The binder covered a mostly helical surface of a restriction endonuclease from Pseudomonadota, where an exposed tryptophan and a stretch of alanines and aliphatic side chains lay beside a lysine and a glutamate. It was a 63-residue minibinder that set two helices against this patch. The structures and all effects on binding described here were a computational model's best guesses, and none was measured.

Target sequence: MIERGEKTADGTLIMAVAPAWHAILWVIMQNPECIHQIPPDKWEEIIAGAYEQDGFDVVLTPRSGDGGRDVIAEKRGWGSVRFIDQVKAYKPGHLVTADEVRSLVGVLHADQRASKGLVTTTSDFAPRILSDPSISPFLPTRLELVNGKALVERLSNLAAG

Starting binder: QSIEEEFIRLVFSFAINFIADFLEERRRRGSDDKDEREDLKDFLKELKDWIELLIKLFKKIQQ

The two are predicted to dock like this:
């Protein structure tokens, strides 16, 4: 669970997180198809909560015209970082397109403070994305693609730690 | 330990922690917010929404 905090230039700061995503993860481990029954709004909050639990200062951006929110995660200290994570909670077979990934590349170009962009989806990525010449030069350091399997693995590792 | 017992425990633990976090955050703020009733309504709505989702997902596991 995410409590709303102060407004920032990037959006609403996440002030507190209950471990709702631990319960959600348990359910997914019992039946992986449940990943697709969770609404996009809840996935945005789950991912934000995971970053916050992993020690990031987290912001959910204002809703776009399509109703989606991005997760901005920042961590100060040795090698401070700013991640921009675009969440795509798609159904099975609805693949993230190259155009959607290139949109994030544009965001990285415009945000000089951004260390890395991530596209995190409950589904998968179109096959040609890894060889797309407008995308591949950014992989894996400036741009990271997280499919549904990798998402569950990351949440599982974080819950175990 | 049945799967039902584990699920009930997780939901109960979630709800307790969620309520505790809400109460602690309001203590930290010093309770000068004049929209306290609206905050409580938003809190209860979010708690209800999460619990309903968890129950819905669990019923699909049992099918």
């Amino acid at each position: 669970m995410i409590e709303r905090g102060e407004k920032t230039a990037d959006g609403t700061l996440i002030m507190a997180v209950a471990p709702a995503w631990h319960a959600i993860l348990w359910v997914i481990m019992q039946n992986p198809e449940c990943i697709h029954q969770i609404p996009p709004d809840k996935w945005e909050e789950i991912i934000a909560g995971a970053y916050e639990q992993d020690g990031f200062d987290v912001v959910l951006t204002p809703r776009s015209g399509d109703g989606g929110r991005d997760v901005i995660a920042e961590k100060r200290g040795w090698g401070s970082v700013r991640f921009i994570d675009q969440v795509k909670a798609y159904k099975p077979g609805h693949l993230v397109t190259a155009d959607e990934v290139r949109s994030l590349v544009g965001v990285l170009h415009a945000d000089q403070r951004a260390s890395k962009g991530l596209v995190t989806t409950t589904s998968d990525f179109a096959p040609r994305i890894l060889s797309d010449p407008s995308i591949s030069p950014f992989l894996p350091t400036r741009l990271e693609l997280v499919n549904g399997k990798a998402l569950v693995e990351r949440l599982s590792n974080l819950a175990a730690g | 330990q049945s799967i039902e017992e584990e699920f009930i425990r997780l939901v109960f633990s979630f709800a307790i922690n969620f309520i505790a976090d809400f109460l602690e955050e309001r203590r930290r703020r010093g309770s000068d917010d004049k929209d306290e009733r609206e905050d409580l309504k938003d809190f209860l709505k979010e708690l209800k929404d999460w619990i309903e989702l968890l129950i819905k997902l669990f019923k699909k596991i049992q099918q």

At the start, binder residues I3, E6, F7, L10 and F58 gathered around the target's W26. Along the binder's second helix, W50, L53, L54, L57 and I61 covered a strip that included target A20, I24, V27 and I38. Each design was made from the current lead, initially this starting sequence.

## Design 1

F18->I, L53->I and L57->V put β-branched side chains on both helices. F18 had touched target M1, L53 had lain against target I24, P39 and K42, and L57 had nestled among target V27, C34, Q37 and I38. With these mutations in place, the binder was predicted to bind far worse. It had no reliable pose. Branching near the backbone may have spoiled the leucines' fit, but no single mutation could be blamed.

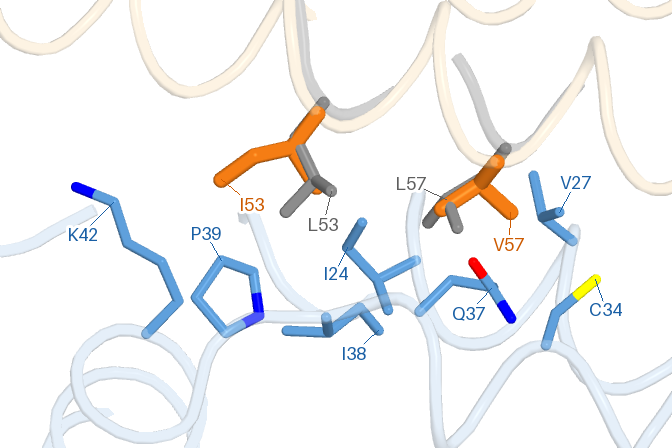
L57->V and L53->I near target I24, V27, I38 and P39, with old side chains gray, new ones orange and target residues blue. Each close-up shows one of several predicted models, with close polar atoms joined by dashes; the text goes by what most predictions agree on, which may be fewer bonds.

## Design 2

F7->I replaced a first-helix ring that rested on target W26. The mutation weakened predicted affinity, and the binder could not be placed with confidence. Isoleucine probably could not reproduce the broad contact between two aromatic rings.

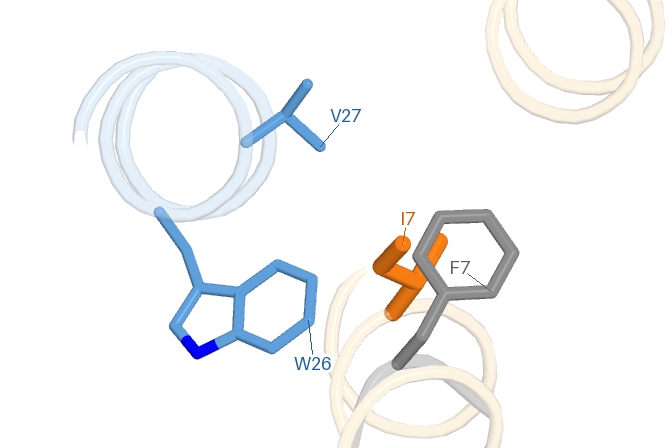
F7->I, laid onto the earlier design's pose, beside target W26 and V27.

## Design 3

E46->W and F58->M changed second-helix residues that touched target M1 and W26, respectively. Where they were made, modelled affinity slipped. W46 and the binder's W50 both hydrogen-bonded to target E45, and M58 still reached target W26, but binder N17 left target P19. The new bonds may not have repaid the bulk at 46 or the missing ring at 58.

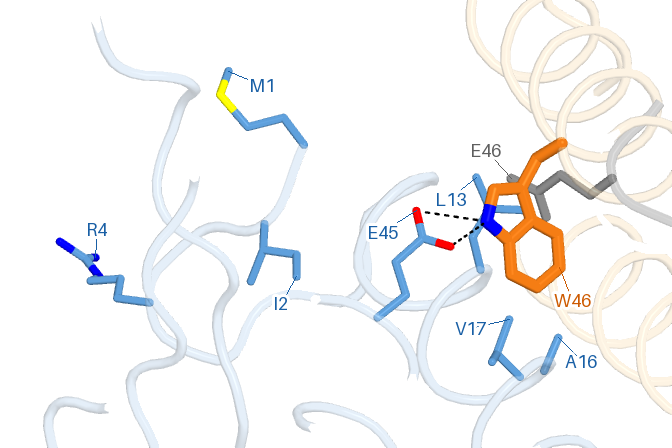
E46->W among target M1, R4, V17 and E45.

## Design 4

F18->S removed the first-helix ring that leaned on target M1. With serine there, the binder was expected to bind better, and this became the current lead. S18 only grazed target M1 and A18, while binder L10 gained target A23 and binder F43 took up target M1. Removing bulk seemingly let neighbouring parts of the interface settle closer.

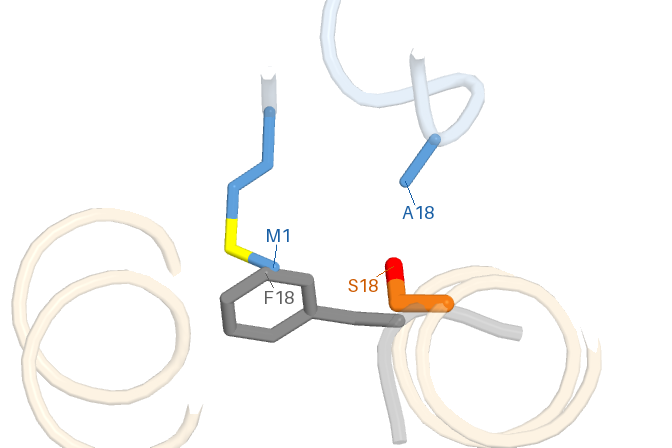
F18->S beside target M1 and A18.

## Design 5

D21->N, E25->M and D49->E altered three acids that scarcely reached the target: D21 near its V17 and A18, E25 near its E3 and M15, and D49 near its K42. The trio improved predicted affinity and was carried forward.

N21 met target A16 and hydrogen-bonded to the backbone of target V17, M25 lay against target E3 and M15, and the longer E49 formed a salt bridge with target K42. Any of these could have helped, as could removing a negative charge near target E3.

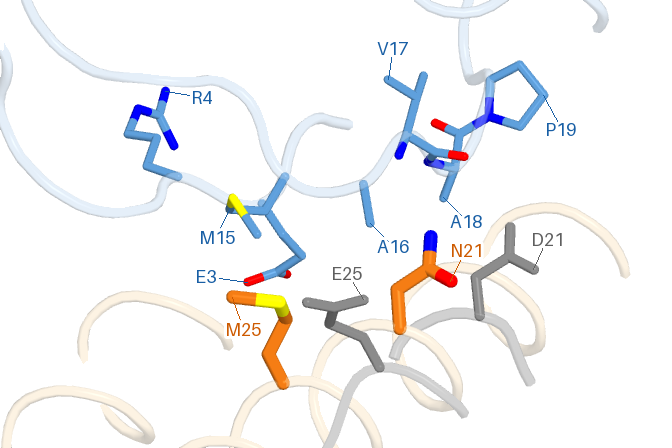
D21->N and E25->M facing target E3, M15, A16 and V17.

## Design 6

E6->R reversed a charge against target W26, while F43->V and L47->F changed two second-helix residues touching target M1. Computed affinity fell. R6 kept its contact, but V43 and F47 hardly reached target M1, and binder N21 and M25 lost their packing against target A16 and M15. Looser packing at that end was a plausible cause, though the charge reversal could not be excluded.

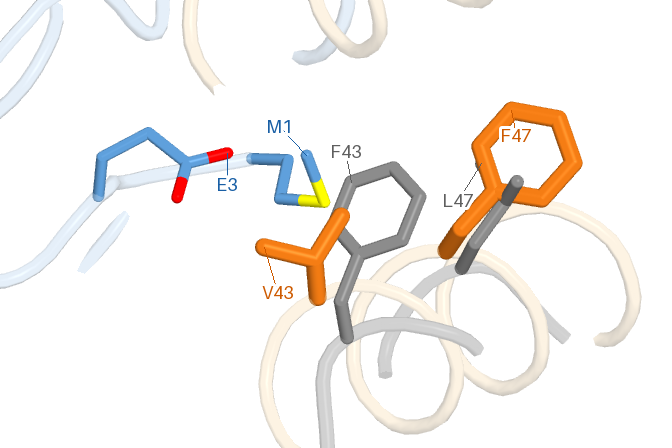
F43->V and L47->F near target M1 and E3.

## Design 7

W50->Y shrank a central second-helix residue that spanned target M1, A20, I24, K42, E45 and I46. With this mutation, the binder was predicted to bind worse. Y50 hydrogen-bonded to target E45 but no longer reached target I24 or I46. In this setting, the hydroxyl apparently did not make up for the lost hydrophobic coverage.

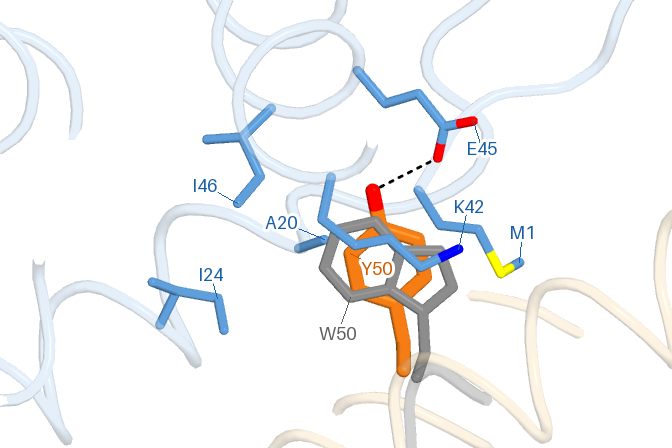
W50->Y among target A20, I24, K42, E45 and I46.

## Design 8

E6->Q neutralised a first-helix side chain lying on target W26 while preserving its shape. It lowered expected affinity. Q6 still touched the tryptophan, and binder F14 lost contact with target A18, but these small differences did not clearly explain the result.

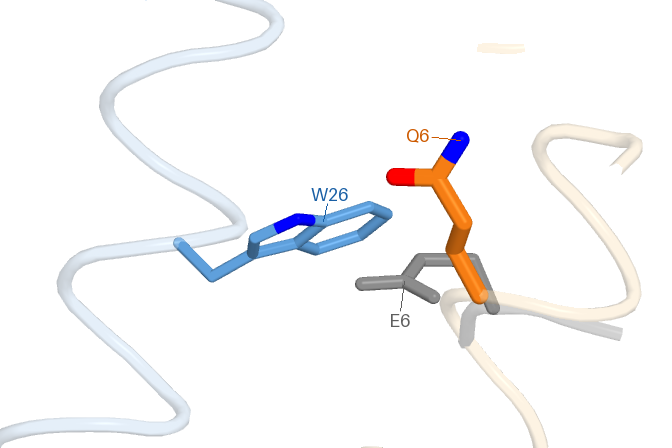
E6->Q beside target W26.

## Design 9

E46->L was paired with W50->Y. In the current lead, E46 touched target M1 and formed a salt bridge with target R4, but also sat near the like charge of target E45. W50 filled its broad site one helical turn away. Where both mutations were made, predicted affinity climbed, and this became the current lead.

The pose shifted. L46 rested on target L13 and V17, while Y50 reached target V17, A20 and I46 and hydrogen-bonded to target E45 and the backbone of target K42. Binder E6 gained a hydrogen bond to target W26, although binder N21 lost its bond to target V17. Since tyrosine alone had been unfavorable, leucine made the difference, perhaps by easing repulsion and finding a hydrophobic seat that suited the smaller ring. Leucine was never tried with W50.

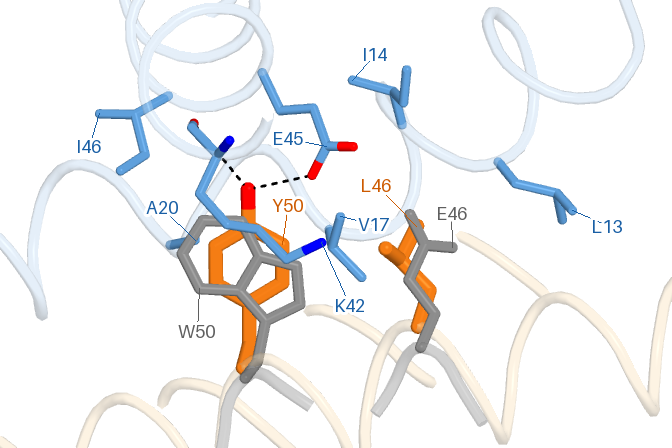
W50->Y and E46->L against target L13, V17, K42 and E45.

## Design 10

I3->L and L10->M reshaped two first-helix contacts with target W26, with L10 also touching target A23. With both in place, the binder was modelled as binding worse. The new residues kept those partners, but binder N21 lost a hydrogen bond to the backbone of target A16, and binder D42 left target L13. A small change in fit may have travelled along the helices.

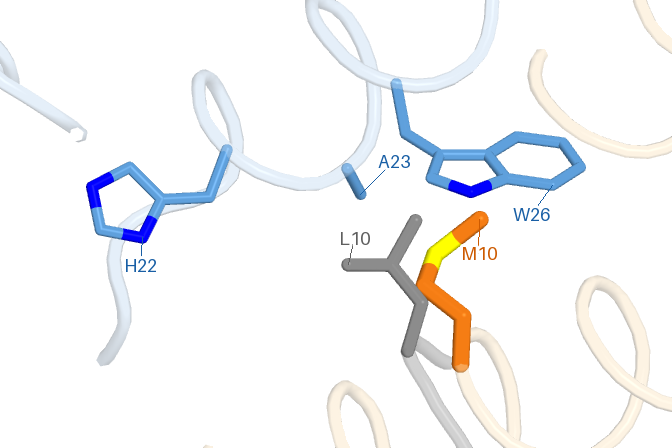
L10->M near target H22, A23 and W26.

## Design 11

K60->F put a ring near the end of the second helix, where lysine had touched target Q37. It left predicted affinity about as it was, and was not kept. F60 spread over target E33, C34 and Q37, and binder K56 bonded to the backbone of target Q37, but binder Y50 lost target I46. Gains at the rim may have been offset at the centre.

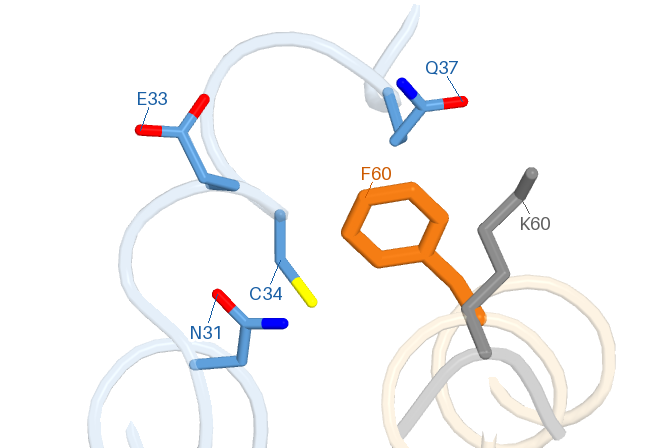
K60->F beside target E33, C34 and Q37.

## Design 12

L10->M was made alone, at the leucine touching target A23 and W26. Computed affinity dropped. M10 held both contacts and binder F14 gained target A23, but binder N17 and D42 parted from target P19 and L13. The longer, more flexible methionine probably seated the helix less well.

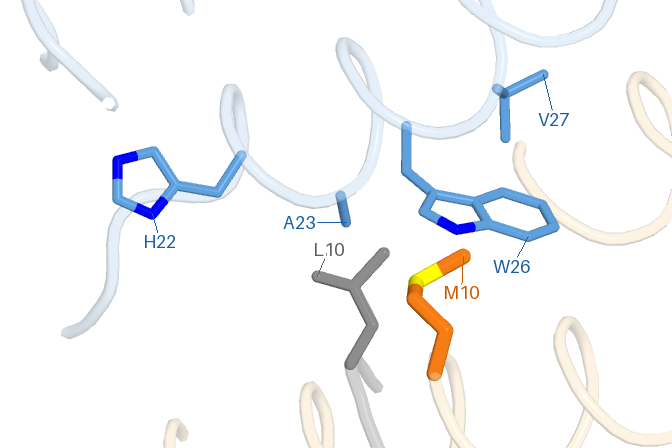
L10->M among target H22, A23, W26 and V27.

## Design 13

I3->L was also made alone, where the start of the first helix met target W26. With it in place, the binder was expected to bind about the same, and the current lead retained isoleucine. L3 kept the contact, which suggested a tolerant position and pointed to methionine as the liability in design 10.

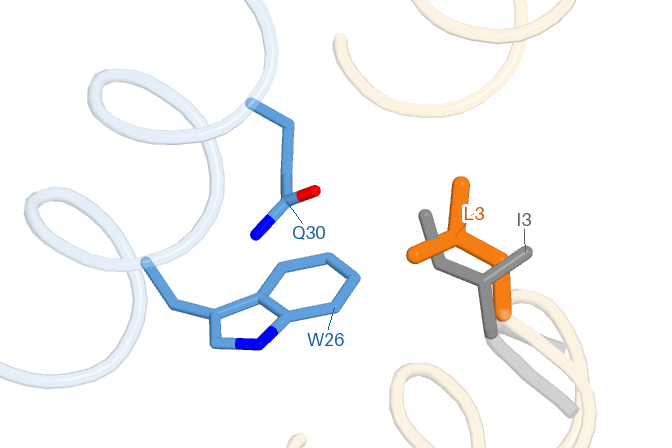
I3->L near target W26 and Q30.

## Design 14

L46->D put an acid where leucine touched target L13 and V17, and L54->F enlarged a residue lying on target A23 and I24. The pair weakened modelled affinity. D46 turned to target M1 and formed a salt bridge with target R4, while F54 added target A20. The pose shifted, and binder E6 lost its hydrogen bond to target W26. The acid may have drawn the binder back toward its earlier arrangement, though the larger ring could also have contributed.

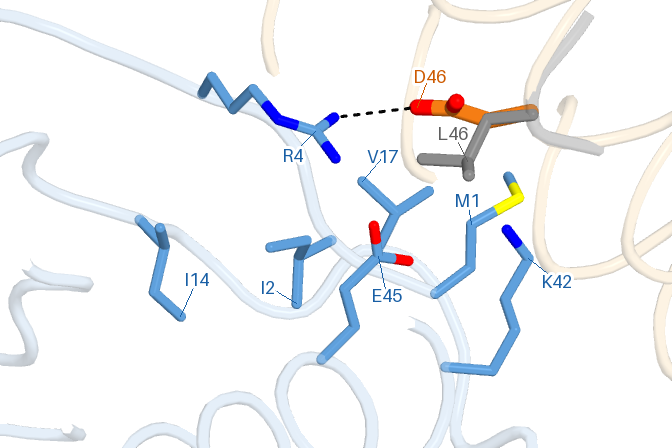
L46->D among target M1, R4, V17 and E45.

## Design 15

R26->M, R29->K and F58->L came together. R26 had no lasting contact with the target, R29 touched target R4, and F58 lay against target W26. Where these mutations were made, predicted affinity declined. None of the new residues held a steady contact. Binder I3 also left target W26, binder E6 lost its bond to that ring, and binder L10 left target A23. The location of these losses suggested that F58 had braced the cluster, but its mutation was not tested alone.

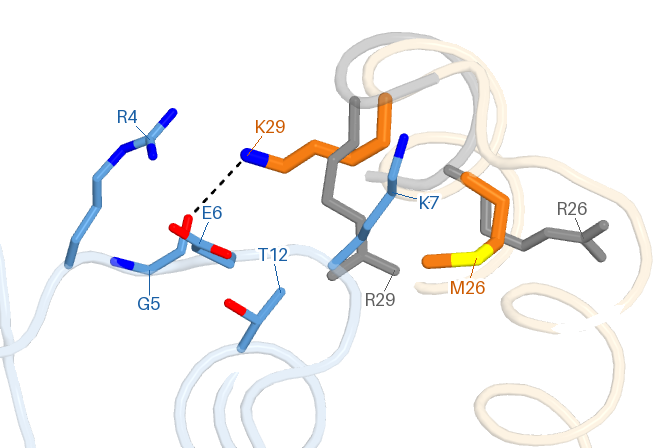
R29->K and R26->M near target R4, G5, E6, K7 and T12.

## Design 16

S18->R replaced the serine now touching target V17, and L57->H replaced the leucine among target V27, C34, Q37 and I38. With both in place, the binder was predicted to bind far worse. No dependable pose emerged. Arginine may have crowded position 18, polar histidine may have suited the largely hydrophobic pocket poorly, or both.

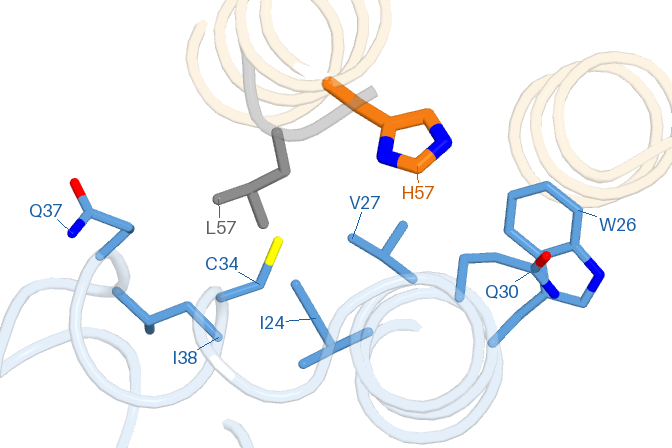
L57->H, laid onto the earlier design's pose, among target V27, C34, Q37 and I38.

## What the target wanted

Design 9 was the best overall, with predicted binding far better than at the start. It carried F18->S, D21->N, E25->M, E46->L, D49->E and W50->Y.

Final binder: QSIEEEFIRLVFSFAINSIANFLEMRRRRGSDDKDEREDLKDFLKLLKEYIELLIKLFKKIQQ

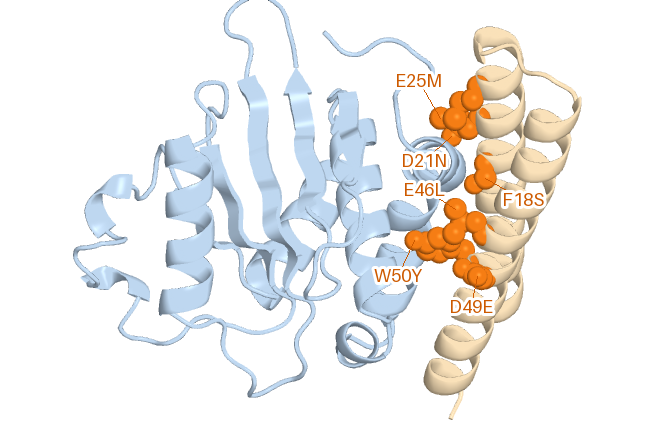
The final complex, with the target pale blue, the binder pale orange and side chains that differ from the start as orange spheres.

The predictions favored surrounding target W26 with aromatic rings at binder positions 7 and 58, leucine at 10 and glutamate at 6, while position 3 accepted isoleucine or leucine. They also favored keeping binder leucines 53, 54 and 57 on the hydrophobic strip, although these and F58 were only changed alongside other residues.

At the centre, the preferred pairing was binder L46 on target L13 and V17, with binder Y50 bonding to target E45. Nearby, the predictions favored a small residue at binder position 18 and, as a group, a backbone-bonding amide at 21, methionine at 25 and an acid at 49 long enough to reach target K42.

They argued against bulk at 18, tyrosine at 50 with an acid at 46, and, less certainly, shorter or polar side chains at 57. An extra hydrogen bond or a wider rim contact was not enough in itself when packing elsewhere was lost.